Designing a minibinder against a bacterial DUF1841 family protein

Target sequence: MGNKTANLLLKSSRHHMHTIWEAAQKNEIDGLDEEDARLAQIMLEHEDEFHNEFEYADILEDYEFDPEREKNPFAHIIIHSVIENQLREKKPIEVYQFYNNMSNKKSNRHDTIHMISYIFIHFLYQTLKYKVPFDEAAYRKALKSFKDKKPEKVWPALEKGLDQFTSR

Starting binder, 84 residues: MSNLSEEERLEYLKEAIEEYAELFKDDGDYSPEDIVMALLKIASAASADNRNEGINLFVAKLKDYDIDLSDYLKSQHMAALRRS

Computed backbone of the complex, before any changes:
């Protein structure tokens, strides 16, 4: 298993993303493994916003995205993939329940994925900050608590209320 | 969908986490972005049943090496999502 496994996983670098993007642009997604094929689809869905960053990913390896002024498209795509996988698998089921409720209330799909991502990243931040296990129970409880809000009220509630679910 | 059993998928995930840890420990040249991307890739690649275990194992390795990425993840959280 040696260095080849770790090197393959380190190909989650911008160079690997560029390879996936090239396959997507050539309509050759079938040649990618299942995970990379899903990333390709997510990248195509963000083409309007991130086309140049994906096109030139191999020469952007040293570029540092300013988090105050711009999105990091490579982090953004992976975060989408995490949530899309949870939604597809319906695990935890509260992700699907939140998504379904927002969809029934005519919330934009992209914005709904961002709402879920915000909740997930909040608890991942707690995990990294305090070096504790990921609090899935708190994650699920937060999703359940916000799912019945009107879409226009969700973002204010998330920005002010997520800390109440923190186990610390 | 992989044809591997959940147990086999977890073992591959553990091997990848250990090899990430060895690379990050030994080389010292990896940025906070590289390490956070590895964590997110683990969270994305893991099966539903193994996602939390994968995250927890990787974070435990970061703790063993005294690596703190929380400020980087918070920065990306604000940039990636807030501007919807």
């Amino acid at each position: 298993m040696g260095n080849k496994t770790a090197n393959l996983l380190l190909k989650s670098s911008r160079h690997h993303m560029h390879t996936i993007w090239e396959a997507a642009q050539k309509n050759e997604i079938d040649g990618l493994d299942e995970e990379d094929a899903r990333l390709a689809q997510i990248m195509l869905e963000h083409e309007d916003e991130f086309h140049n960053e994906f096109e030139y990913a191999d020469i952007l390896e040293d570029y540092e995205f300013d988090p105050e002024r711009e999105k990091n498209p490579f982090a953004h795509i992976i975060i989408h993939s995490v949530i899309e996988n949870q939604l597809r698998e319906k695990k935890p089921i509260e992700v699907y329940q939140f998504y379904n409720n927002m969809s029934n209330k005519k919330s934009n799909r992209h914005d709904t994925i961002h709402m879920i991502s915000y909740i997930f990243i909040h608890f991942l931040y707690q995990t990294l900050k305090y070096k504790v296990p990921f609090d899935e129970a708190a994650y699920r409880k937060a999703l359940k608590s916000f799912k019945d809000k009107k879409p226009e009220k969700v973002w204010p509630a998330l920005e002010k209320g997520l800390d109440q679910f923190t186990s610390r | 969908m992989s044809n591997l059993s959940e147990e086999e998928r977890l073992e591959y995930l553990k091997e990848a986490i250990e090899e990430y840890a060895e690379l990050f420990k030994d080389d010292g040249d990896y940025s906070p972005e590289d390490i956070v991307m590895a964590l997110l890739k683990i969270a994305s690649a893991a099966s539903a049943d193994n996602r939390n275990e994968g995250i927890n194992l990787f974070v435990a390795k970061l703790k063993d090496y005294d690596i703190d990425l929380s400020d980087y993840l918070k920065s990306q959280h604000m940039a990636a999502l807030r501007r919807s």

The site is mostly helical. It includes the target's N-terminal Leu9 and Leu10, a largely hydrophobic stretch from Phe74 to Val82, and a face carrying Tyr118, Ile121, Leu124, Tyr125 and Leu128. An acidic loop around Glu64 and Glu68 lies alongside. All structures and binding effects here are computed estimates that still need testing at the bench. Mutations are always in the binder.

The first candidate has arginine in place of Ala16, which only grazes the target's Thr5 and Leu9. Predicted affinity is essentially unchanged. The arginine finds no lasting partner, so its extra length seems to go unused. The starting design stays.

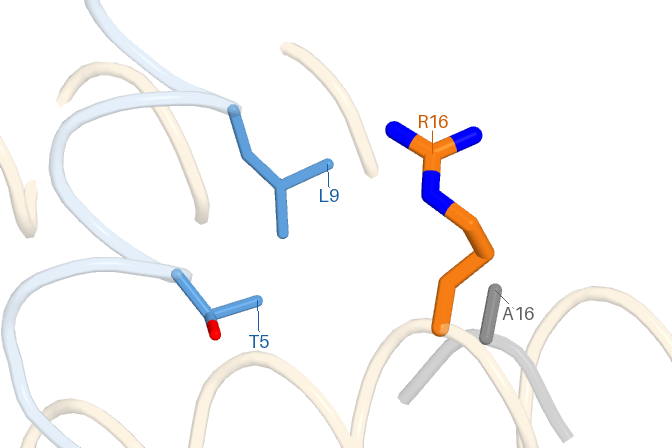
Arginine in place of Ala16 near target Thr5 and Leu9, with the old side chain gray, the new one orange and target residues blue. Each close-up shows one of several predicted models, with close polar atoms joined by dashes; a bond that most other predictions lack is treated as absent in the text.

Next comes glutamine in place of Arg83, a loop residue with no stable hold on the target. The mutation is predicted to be harmless. Gln83 rests against the target's His114 and hydrogen bonds to it, but this brings no clear gain and is not kept.

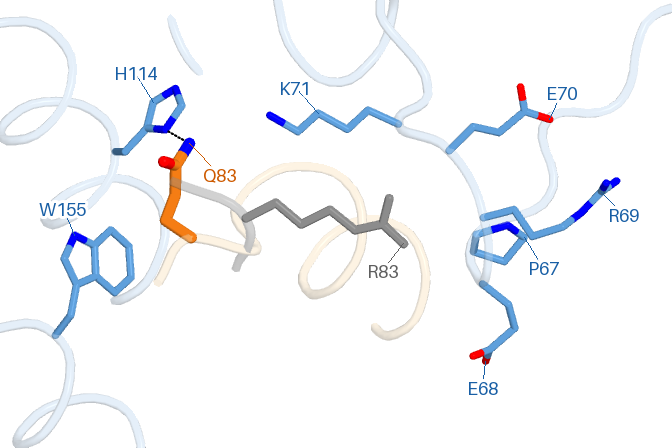
Glutamine in place of Arg83, with target residues including His114 and Trp155.

The third candidate puts proline in place of Ser44 and tyrosine in place of Lys74. The serine hydrogen bonds to target Ser81 and Asn85 and touches Val82, while the lysine lies against Tyr125. This pair underperforms in silico and is dropped. Tyr74 still meets Tyr125, but Pro44 keeps only the Val82 contact, and the binder's Ala43 and Ile55 lose hydrophobic contacts. Proline may distort helix 2, though its effect cannot be separated from the tyrosine's.

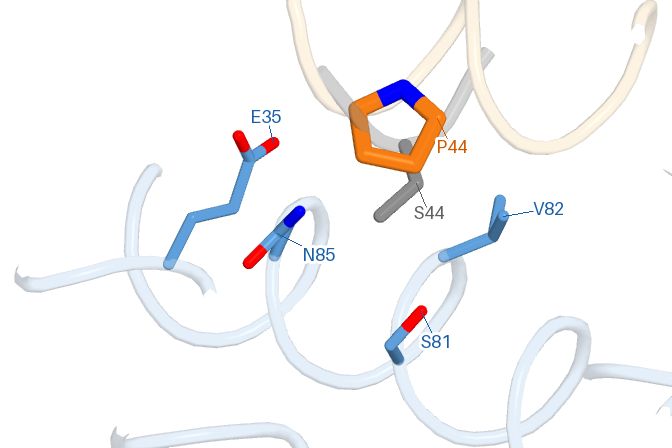
Proline in place of Ser44, beside target Ser81, Val82 and Asn85.

Now take glutamine in place of Glu33, which forms a salt bridge with target Arg14 and a hydrogen bond with Asn72. Predicted affinity rises, making this the best design so far. Gln33 trades those partners for hydrogen bonds to the target backbone at Tyr63 and Phe65, and lies against Glu64. A neutral amide can donate hydrogen bonds and probably suits this acidic loop better than a carboxylate does.

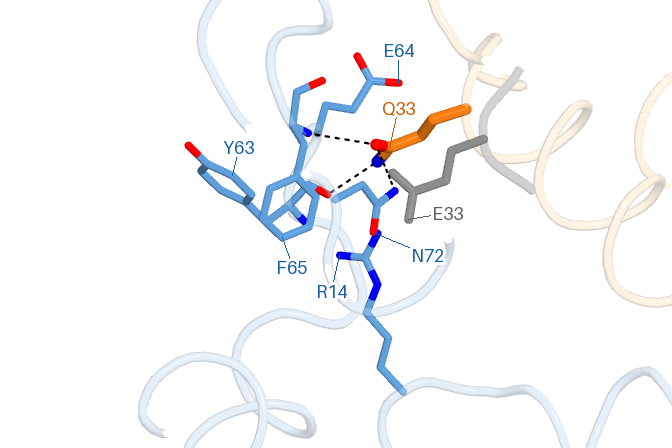
Glutamine in place of Glu33, among target Arg14, Tyr63, Glu64, Phe65 and Asn72.

On that background, the fifth candidate has lysine in place of Ser75 and arginine in place of His77. Here the serine just brushes target Pro67, and the histidine has no persistent contact. The candidate outperforms in silico, and both mutations are carried forward with Gln33. Lys75 sits against the target's Pro67 and Glu68, while Arg77 touches Glu68 and makes a backbone-to-backbone hydrogen bond with Pro67. Positive charge plausibly complements this loop, although neither forms a salt bridge and neither can take the credit alone.

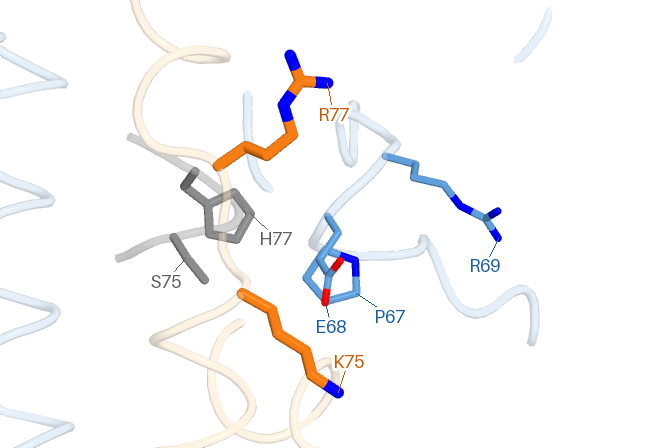
Lysine in place of Ser75 and arginine in place of His77 by target Pro67, Glu68 and Arg69, with the old binder overlaid on the new pose.

The sixth candidate combines proline in place of Gly28, a loop residue that does not engage the target, with alanine in place of Ser70, which skims target Lys129. Together they are predicted to be harmful and are set aside. Ala70 gains contact with the target's Tyr125 and Lys129, and Pro28 stays unengaged. Elsewhere, binder Arg51 loses its salt bridge to Glu89, and Val36 leaves Tyr125. A stiffer loop could be shifting the helices, but the contacts do not settle the cause.

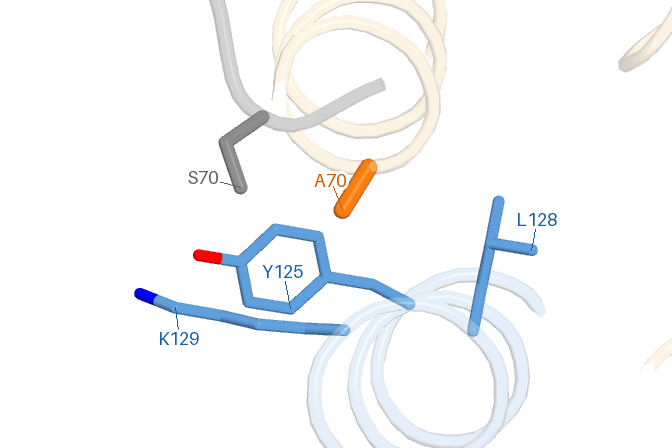
Alanine in place of Ser70 near target Tyr125, Leu128 and Lys129, with the old binder overlaid on the new pose.

In helix 1, the next candidate has leucine in place of Tyr20 and serine in place of Leu23. The tyrosine covers target Ala6, Leu9 and Leu10, and the leucine lightly meets Asn7 and Leu10. In silico it performs about as well as the best design so far, which stays. Leu20 scarcely reaches Leu9 and Ser23 makes no regular contact, suggesting that this patch contributes little.

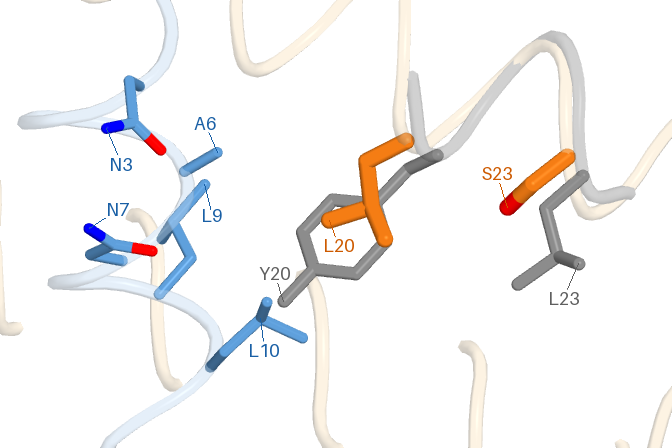
Leucine in place of Tyr20 and serine in place of Leu23, facing target Ala6, Asn7, Leu9 and Leu10.

Candidate eight tries isoleucine in place of Leu23, with its light contacts, and histidine in place of Arg82, which lies on target Trp155 and forms a salt bridge with Glu159. Predicted affinity holds level, and neither is adopted. Ile23 grazes Leu10, and His82 keeps only Trp155. The salt bridge appears dispensable.

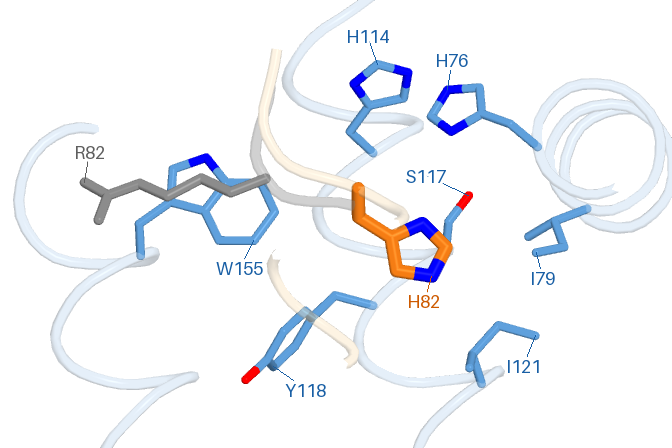
Histidine in place of Arg82, with target residues including His114, Tyr118 and Trp155.

The ninth has alanine in place of Ser44, which now hydrogen bonds to target Ser81 and, through its backbone, to Asn85. This is predicted to be neutral, so serine stays. Ala44 keeps the backbone bond and loses the one to Ser81. The hydroxyl therefore looks optional, and its loss alone is unlikely to explain the earlier proline candidate.

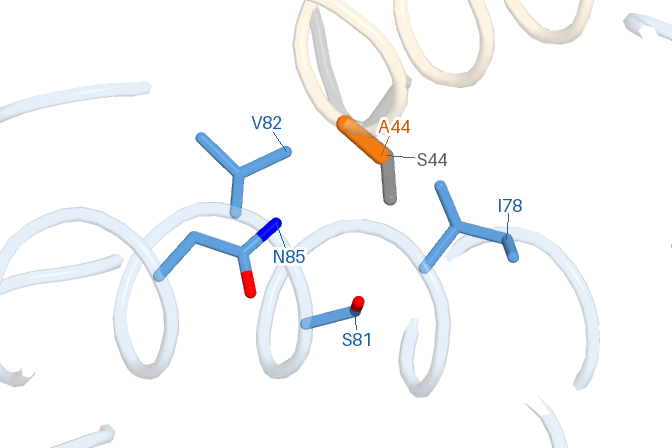
Alanine in place of Ser44, near target Ile78, Ser81, Val82 and Asn85.

Then comes isoleucine in place of both Tyr20 and Leu40. The tyrosine sits on the target's N-terminal helix, and the leucine nestles against target Ala75, Ile78 and Ile79. Predicted affinity hardly moves, and the pair is not kept. Ile20 lets go of the target, again suggesting the ring is expendable. Ile40 loses Ala75 but retains both target isoleucines, probably enough to preserve the hydrophobic fit.

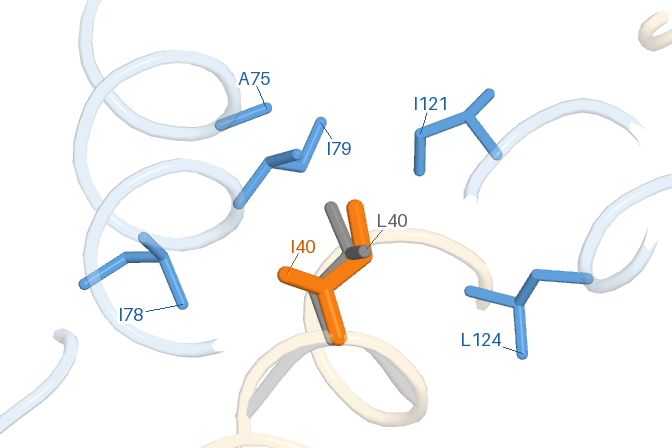
Isoleucine in place of Leu40, with target Ala75, Ile78, Ile79, Ile121 and Leu124.

Candidate eleven uses methionine in place of Leu73, which contacts target Tyr125, Leu128 and Lys129, and glycine in place of Arg82, the partner of Trp155 and Glu159. The combination is predicted to be harmless but no improvement, and is left behind. Met73 keeps the leucine's partners, as one might expect of a similarly greasy side chain. Gly82 offers only a backbone hydrogen bond to target His114, so a side chain there seems unnecessary.

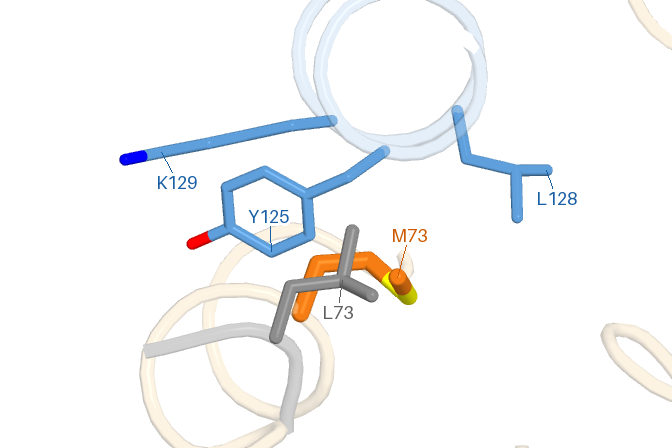
Methionine in place of Leu73, against target Tyr125, Leu128 and Lys129.

The twelfth has asparagine in place of Val36, which touches target Tyr125, and tryptophan in place of Arg82, again removing the partner of Trp155 and Glu159. Predicted affinity falls sharply, and the candidate is discarded. Asn36 has no lasting contact, while Trp82 spreads across the target's His76, Ile79, His114, Ser117, Tyr118 and Trp155. The whole binder shifts, loosening helix 1. The bulky ring may force that shift, or the polar asparagine may spoil a hydrophobic spot. Either way, a well-surrounded new side chain need not improve a design.

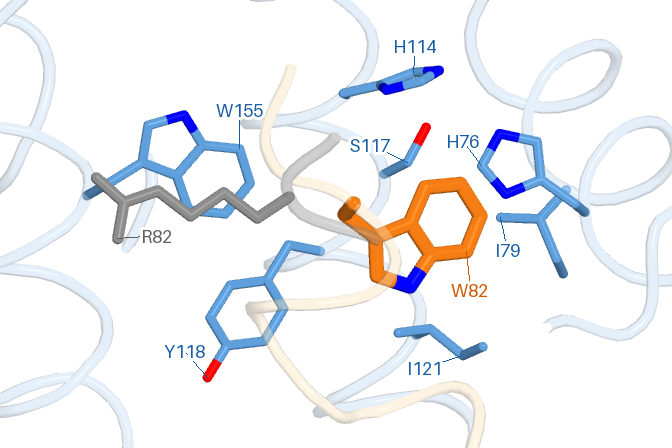
Tryptophan in place of Arg82, among target His76, Ile79, His114, Ser117, Tyr118 and Trp155.

Another candidate has arginine in place of Ala79, which makes no consistent target contact. It ties in silico with the best design so far and is not retained. Arg79 finds no partner either, so the added charge apparently has nothing to work with.

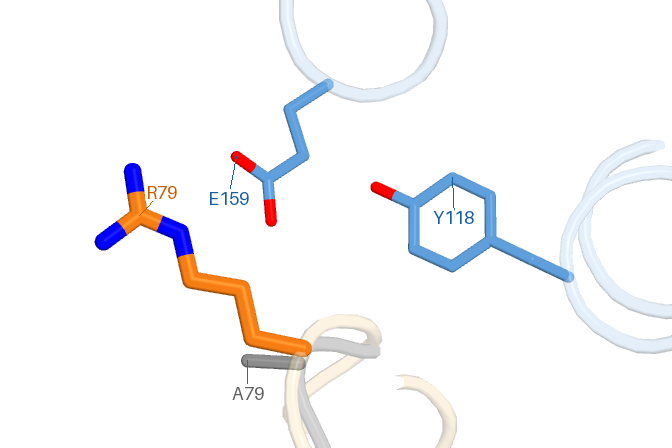
Arginine in place of Ala79, with target Tyr118 and Glu159.

Candidate fourteen puts glutamate in place of Asp34, which sits near the like-charged target Glu64, and arginine in place of Tyr72, which leans on target Pro67. It underperforms in silico and is rejected. Neither new residue holds on to the target, and the binder's Ser31 and Gln33 lose their hydrogen bonds to the Tyr63 to Phe65 stretch. A weaker grip on that loop is the likely cost, though either mutation could be responsible.

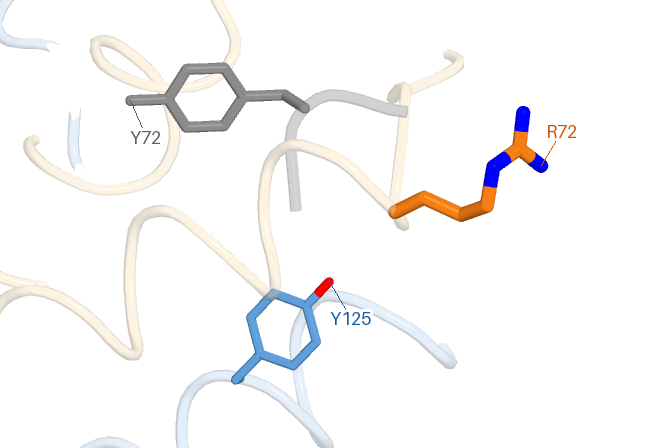
Arginine in place of Tyr72 near target Tyr125, with the old binder overlaid on the new pose.

The fifteenth has phenylalanine in place of Tyr12, which touches target Thr5. Predicted affinity stays about the same, so tyrosine remains. Phe12 meets the target's Lys4 instead, and the missing hydroxyl seems to matter little.

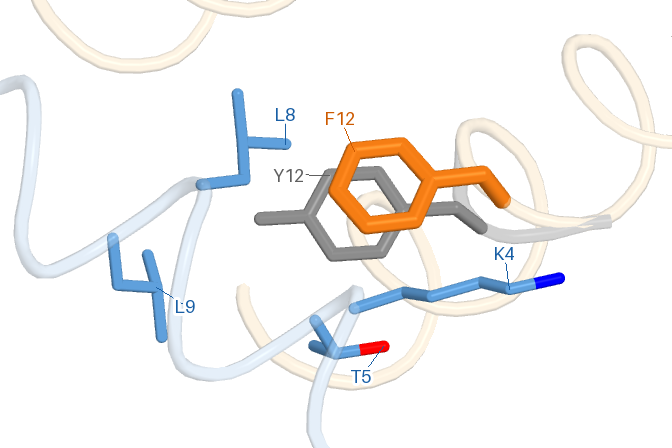
Phenylalanine in place of Tyr12, near target Lys4, Thr5, Leu8 and Leu9.

The best design overall is the fifth candidate, carrying Gln33, Lys75 and Arg77. It far outperforms the start in silico, and its interface is predicted with confidence.

Final sequence: MSNLSEEERLEYLKEAIEEYAELFKDDGDYSPQDIVMALLKIASAASADNRNEGINLFVAKLKDYDIDLSDYLKKQRMAALRRS

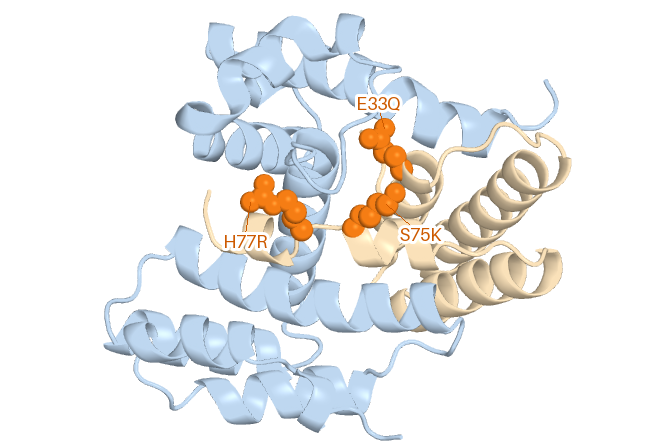
The final complex, with the target pale blue, the binder pale orange and the side chains that differ from the start as orange spheres.

For this target, the predictions favor a hydrophobic center with a well-matched polar rim. In the model, binder Met37, Leu40 and Ala43 cover the target's Phe74 to Val82 stretch, while Val36, Leu39, Ile55, Leu73, Met78 and Leu81 cover the Tyr118 to Leu128 face. Most of these were never varied, but positions 40 and 73 accept similar nonpolar side chains. Binder Asp49 and Arg51 add salt bridges to target Lys91 and Glu89.

The predicted gains come at the target's acidic loop, which favors a neutral amide at binder position 33 and, as a pair, long basic residues at 75 and 77. Positions 12, 16, 20, 23, 79 and 83 look permissive, and 44 takes serine or alanine. The predictions argue against glutamate at 33 and against changes that break the hydrogen bonds to that loop. Proline at 28 or 44, asparagine at 36 and tryptophan at 82 also warrant caution, though each was tried only alongside another mutation.